# Designing a minibinder against a YceI family protein

The target is a YceI family protein from Weeksellaceae.

Target sequence: MKSLIVGLFFTFGSLLFGQNITLDKSHARLQFFVTHMTISTVDGKFNEFDVVLNNFDQNDITKSTITVVAQTNSIDTGIEARDNHLKSADFFDVAQYKTIEFKSTSLEKIIGNTYKLNGNLTMSGVTKPITLTLVYNGNSINSANNIKSYGFTIKGTINRSSYEIGKKIPESVIGNDIKILSNLEFTQNKKKK

Starting binder sequence: MSVREINENVKIKITVLEEDIKLISEPVVERAIEDGGKLYVQFKAELEDKNGKKLPFKAIAAIDKKTKESEIVMVEDYFDKDVEVELL

In silico complex, binder last:
Amino acid sequence: MKSLIVGLFFTFGSLLFGQNITLDKSHARLQFFVTHMTISTVDGKFNEFDVVLNNFDQNDITKSTITVVAQTNSIDTGIEARDNHLKSADFFDVAQYKTIEFKSTSLEKIIGNTYKLNGNLTMSGVTKPITLTLVYNGNSINSANNIKSYGFTIKGTINRSSYEIGKKIPESVIGNDIKILSNLEFTQNKKKK
Amino acid sequence: MSVREINENVKIKITVLEEDIKLISEPVVERAIEDGGKLYVQFKAELEDKNGKKLPFKAIAAIDKKTKESEIVMVEDYFDKDVEVELL
């Protein structure tokens, strides 16, 4: 009796309890965009990162917690020499600060599938609260294995001067407002019988 | 202080501070912005190592208009050695 009741609750975990879903790294990117010399945009990404999404319930995603960890030495703007300079003490100082971390504090519905994602961003040894936008794009089922995948977009703006990144460079040369875009897919964990 | 894009043809001289690296093209200034008391110069040049390998070099230099001191504030293509920049 007791083991059967416990089994039923675990079988209905996505309905009664949130679930942990696994980042699909092959369909995940962590991108940023910055104005260059007022007239152009330089884009980049971090090639090594993880996103942990806990307590996910597709019927109420506001229960979810989100943690992002990016490896600073994985910065990639498409030009190796620029990436090496961005890793130096003039910018990210990867020898001292190995990660950029975001830890959510709340996820609040705005309208439809759009949510306000609040959390603390730690970058270059500075931790500040930020507000991002999360869009839940929905789910689909892989017909080959019946595993659900869940799609999300996270976007927002980070002010680099608040984190003292690139202090020698005025906004007129490299913009202070860094746009971020992260397109993510997660897969449900396989059920055991 | 106002930010001003420089429309005049800005000219610079580059001195490579490494003995094994030489400048093999005249530097080309692509853009310049005056911000406060400094001139920010985006430029390109071609360097060559001791083995004859070509090293494209693009960067932004900050040049203090009063003291004439300069430094590279952003590397935008290959940067391996110290370089001084002078406004001509």

All structures and outcomes here are model predictions, not experimental results.

## R31W/V73T

In the starting binder, our first baseline, R31 on strand 2 lies against target M37 and I39, and V73 on strand 5 meets target I169. Predicted binding after R31W/V73T is reduced, so the baseline stays.

The variant has no reliable pose to inspect. Tryptophan may be too bulky to stand in for flexible arginine, or threonine's hydroxyl may sit poorly against an isoleucine.

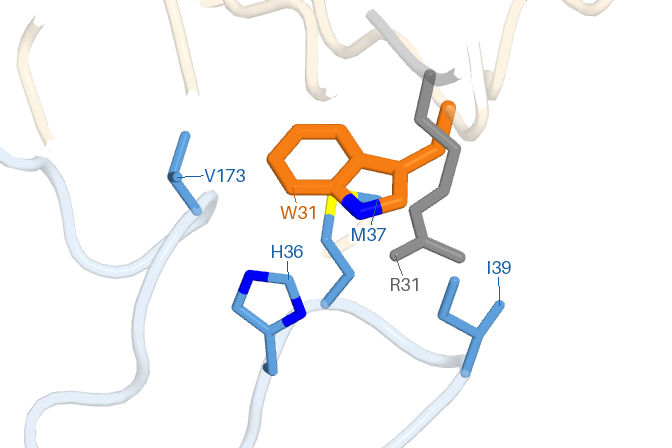
R31W near target H36, M37, I39 and V173, with the old side chain gray, the new one orange and target residues blue. These views use one predicted model apiece and draw its polar contacts as dashes; the text goes by what most predictions agree on, which may be fewer bonds.

## D35M/M74I

Binder D35 on strand 2 rests on target P170 and hydrogen bonds to S172, while binder M74 on strand 5 reaches target R82, L86, F91 and I169. With D35M/M74I, the modelled interaction is severely undermined, and both are dropped.

The binder cannot be placed with confidence. Methionine cannot reproduce aspartate's hydrogen bonding, and branched isoleucine has less reach than methionine, so either replacement could be responsible.

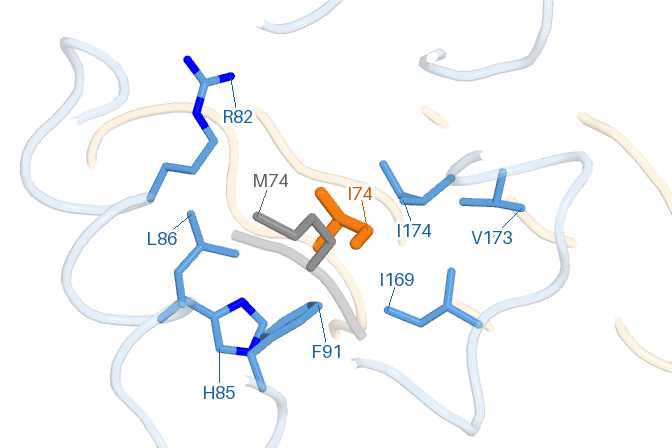
M74I among target R82, H85, L86, F91 and I169.

## V3Y

V3, in the binder's N-terminal loop, touches target S172. V3Y puts predicted binding up against the baseline and is carried forward.

The tyrosine keeps target S172 and also reaches T38. Since this replacement comes alone, it earns the credit, probably because the larger ring spans two target loops where valine reaches only one.

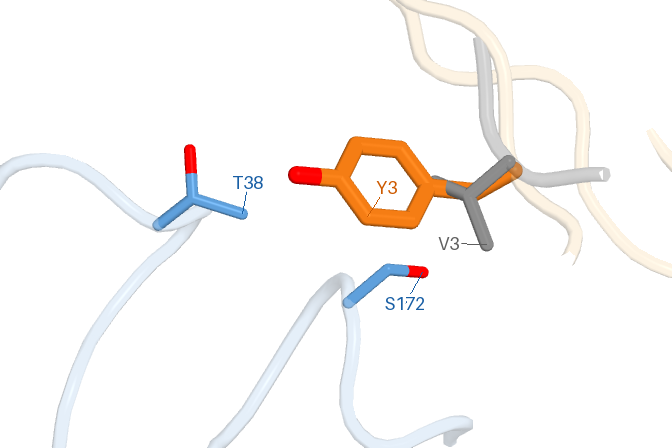
V3Y beside target T38 and S172.

## R31E/I33L/Y40H/Q42R

On strand 2, binder R31 contacts target M37 and I39, and binder I33 contacts target M37 and S172. On strand 3, binder Y40 covers target P170 and V173, and binder Q42 meets target M37. Following these replacements, the target is expected to be bound far worse than by the baseline, so none is kept.

No dependable pose emerges. Rearranging charges and shrinking an aromatic ring over this largely nonpolar patch could both hurt, but their effects cannot be separated.

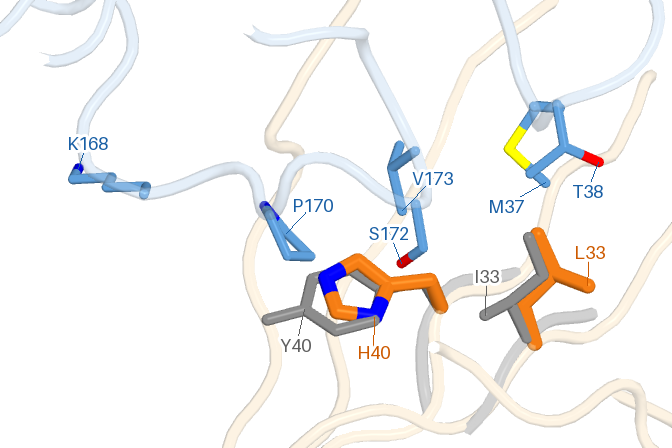
Y40H and I33L, laid onto the earlier design's pose, near target M37, P170, S172 and V173.

## M74F/D80P

In the current baseline, binder M74 sits among target R82, L86, F91 and I174, while binder loop residue D80 makes no lasting contact. Predicted binding after M74F/D80P is improved, and the pair joins V3Y in the baseline.

F74 touches target R82, F91, I169 and I174, and P80 stays off the target. A phenyl ring plausibly suits this hydrophobic cluster, although proline could also contribute by stiffening its loop.

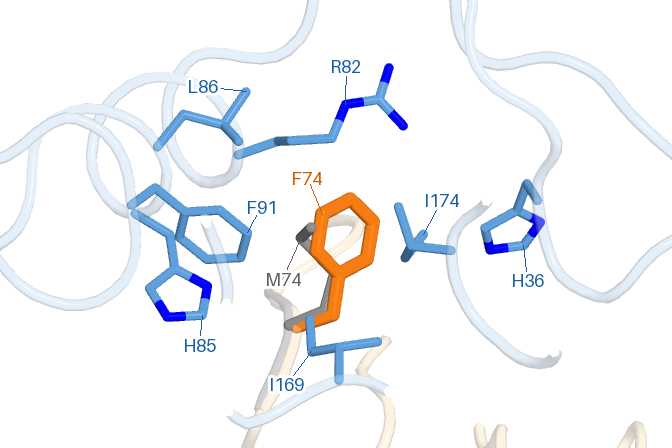
M74F among target R82, L86, F91, I169 and I174.

## M1K/Y3H/D35L/F74V

At the binder's N-terminus, M1 grazes target E171, and Y3 touches target T38 and S172. Binder D35 engages target P170 and S172, and F74 fills the cluster around target F91. With these four replacements, the modelled interaction is undermined, and the baseline stands.

K1 has no stable contact, H3 loses target T38, and L35 keeps target P170 without the hydrogen bond to S172. V74 retains only target I169 and I174, and binder Q42 leaves target M37. The loss likely reflects an interface thinned in several places.

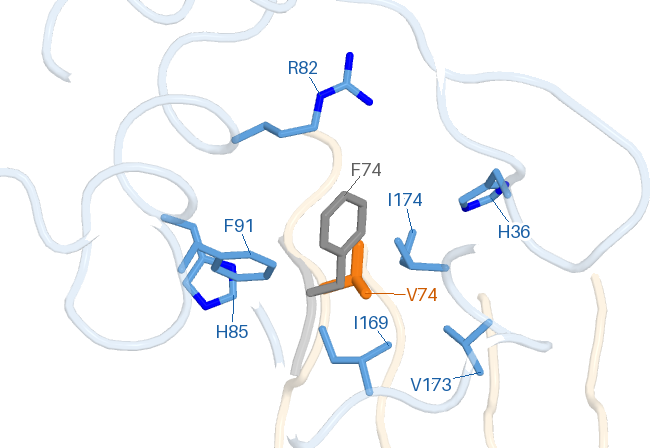
F74V with target R82, F91, I169 and I174.

## R31Y/Q42T/F74W

Binder R31 and Q42 both lean on target M37, with R31 also reaching target I39. Binder F74 contacts target R82, F91, I169 and I174. R31Y/Q42T/F74W sends predicted binding far below the baseline and is discarded.

Y31 loses target I39, and T42 only brushes M37. W74 adds target H36 and L86, binder I33 gains target V173, and binder E76 forms a salt bridge with target R82. However, the backbone hydrogen bond from binder V75 to target H85 disappears. The larger indole may push strand 5 out of position, though losing arginine could matter as much. Extra contacts do not guarantee a better design.

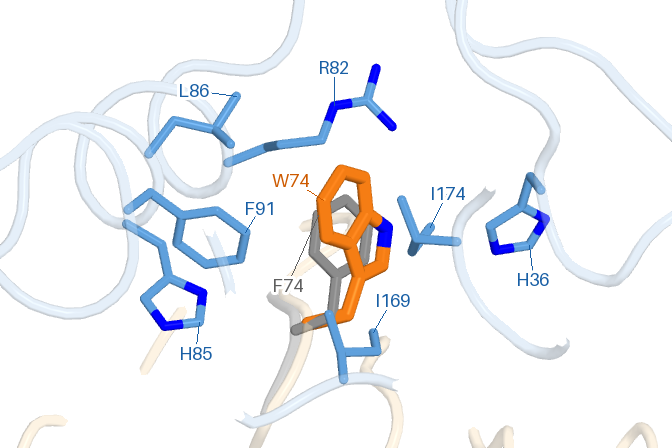
F74W among target H36, R82, H85, L86 and F91.

## F57H

Binder F57, on strand 4, has no persistent contact with the target. Following F57H, the target should be bound about as well as by the baseline, according to the prediction, and the baseline is retained.

Histidine makes no steady contact either, which suggests that this position off the interface tolerates a more polar ring.

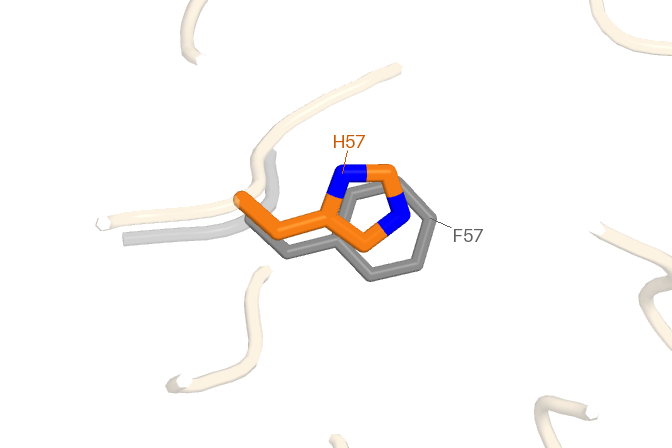
F57H, with no target residue close enough to be drawn.

## R31W/I60S/D77V

Binder R31 lies over target M37 and I39, and I60 on binder strand 4 meets target M37 and V173. Binder loop residue D77 skims target I79 and A81. Predicted binding after R31W/I60S/D77V is sharply reduced, and the variant is set aside.

There is no trustworthy pose, as in the earlier variant containing R31W. That casts suspicion on the tryptophan, but small, polar serine probably also removes hydrophobic support at position 60.

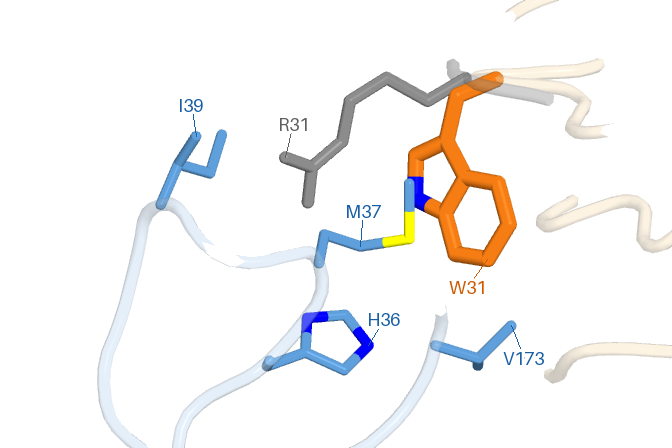
R31W beside target H36, M37, I39 and V173.

## R31A/D77T

Here binder R31, lying on target M37 and I39, is replaced together with binder D77, at the fringe of target I79 and A81. With R31A/D77T, the computed interaction is greatly undermined, so neither is kept.

A31 hardly reaches target M37 and loses I39, whereas T77 remains in light contact with target I79, A81 and now R82. The lost arginine is the likelier cause, since its long aliphatic stem can cover nonpolar side chains that a methyl group cannot.

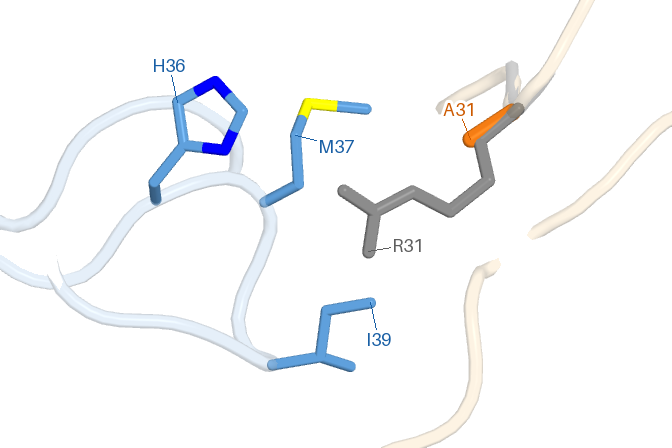
R31A beside target H36, M37 and I39.

## E76Q/Y78G

In the binder loop after strand 5, E76 rests against target H36 and hydrogen bonds to it, while Y78 grazes target A81. E76Q/Y78G brings predicted binding down relative to the baseline and is not adopted.

Q76 keeps the hydrogen bond but loses the packing, and G78 still brushes target A81. Looser contact with the histidine may be the cost, or glycine may make the loop too flexible.

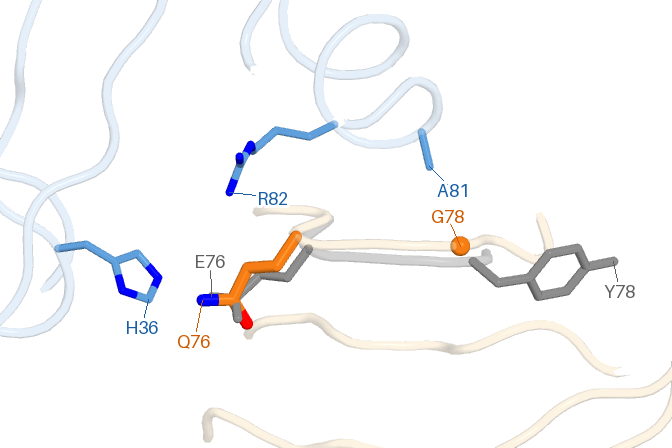
E76Q and Y78G near target H36, A81 and R82.

## Y3V/N7D/F74M/Y78D

Binder Y3, on target T38 and S172, and binder F74, in the cluster around target F91, return to their starting identities. In the binder's loops, N7 is off the interface and Y78 skims target A81. Following these replacements, the target is predicted to be bound worse than by the baseline, which stays.

V3 loses target T38, and M74 trades target I174 for L86. Neither aspartate changes its position's contacts. This fits a preference for aromatics at 3 and 74, although the added negative charge may also count.

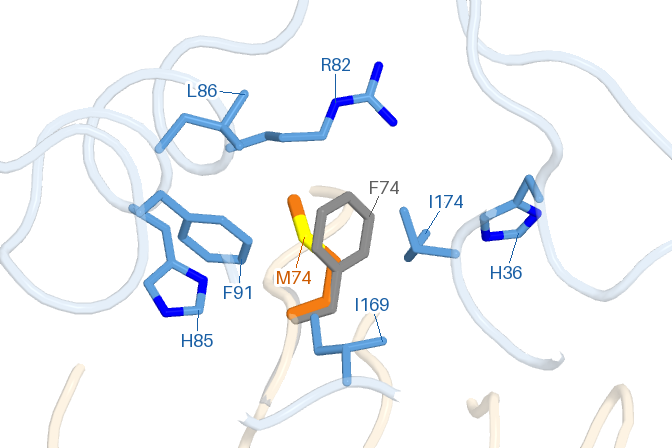
F74M among target R82, L86, F91, I169 and I174.

## I14L/F43Y/K65L/E76L

Binder I14 on strand 1, F43 on strand 3 and K65 in a loop have no stable target contacts, while E76 touches and hydrogen bonds to target H36. Predicted binding after these replacements is improved, and all four enter the baseline.

L76 lies against target H36, and binder Q42 now supplies a hydrogen bond to that histidine. Binder F74 gains target L86 and loses I169. Leucine may offer the ring a better nonpolar surface, but the other three replacements, still off the interface, could help through the fold.

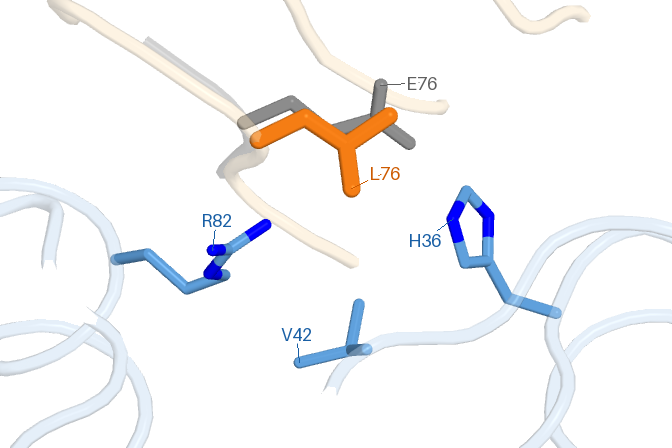
E76L near target H36, V42 and R82.

## Y3I/Q42V/V75P/L76E

Binder Y3 touches target T38 and S172, Q42 engages target H36 and M37, and L76 also meets target H36. Binder V75 on strand 5 contacts target A81, R82 and H85, with a backbone hydrogen bond to H85. With all four replaced, the modelled interaction is badly undermined, and the baseline is unchanged.

No convincing pose is found. Proline is a natural suspect because it lacks an amide hydrogen and distorts strands, here right beside the target helix, but its effect is not isolated.

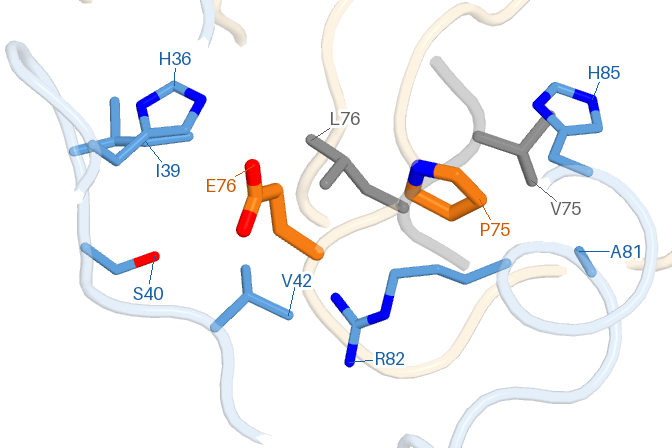
V75P and L76E near target H36, A81, R82 and H85.

## E30L/Q42T/F57H

Binder E30 on strand 2 and F57 on strand 4 make no steady target contact. Binder Q42 hydrogen bonds to target H36 and leans on M37. E30L/Q42T/F57H moves predicted binding up from the baseline, and all three are kept.

None of the new side chains holds a contact. Binder I60 shifts from target M37 to I174, F74 regains target I169, and Y3 loses target T38. These contacts do not clearly explain the gain. F57H alone is about neutral on an earlier baseline, so L30 or strand-favoring T42 may be adjusting the sheet.

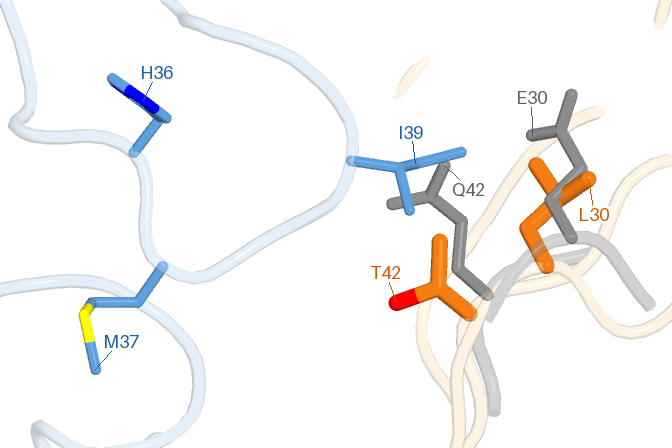
Q42T and E30L with target H36, M37 and I39.

## The resulting design and what the target wants

The best design carries V3Y/I14L/E30L/Q42T/F43Y/F57H/K65L/M74F/E76L/D80P. It is predicted to bind far better than the start, with a confidently modelled interface.

Final sequence: MSYREINENVKIKLTVLEEDIKLISEPVVLRAIEDGGKLYVTYKAELEDKNGKKLPHKAIAAIDLKTKESEIVFVLDYFPKDVEVELL

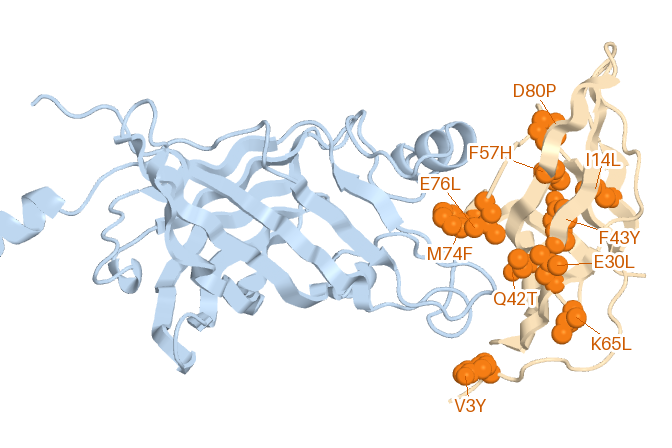
The whole final complex, with the target pale blue, the binder pale orange and side chains that differ from the start as orange spheres.

The predictions favor a hydrophobic strand 5 on the binder. V73 meets target I169, F74 sits among target R82, L86, F91, I169 and I174, and V75 holds a backbone hydrogen bond to target H85. They also favor arginine at 31, which covers target M37 and I39 and, in the final model, hydrogen bonds to the M37 backbone. Every variant replacing it fares worse, although none replaces it alone.

Along the target loop from K168 to I174, the favored binder offers tyrosines at 3 and 40 and isoleucines at 33 and 60. Binder D35 adds a hydrogen bond to target S172, and binder E71 a salt bridge to target K168. Of these, only Y3 has its benefit shown by a lone replacement. Binder D77 rests on target I79, while T42 and L76 belong to improved variants without carrying the final interface.

The predictions argue against valine, isoleucine or tryptophan at binder position 74, proline at 75, small polar residues at 60 or 73, nonpolar residues at 35, and glycine or aspartate at 78. Each of those warnings comes from combined replacements, so treat it as a tendency.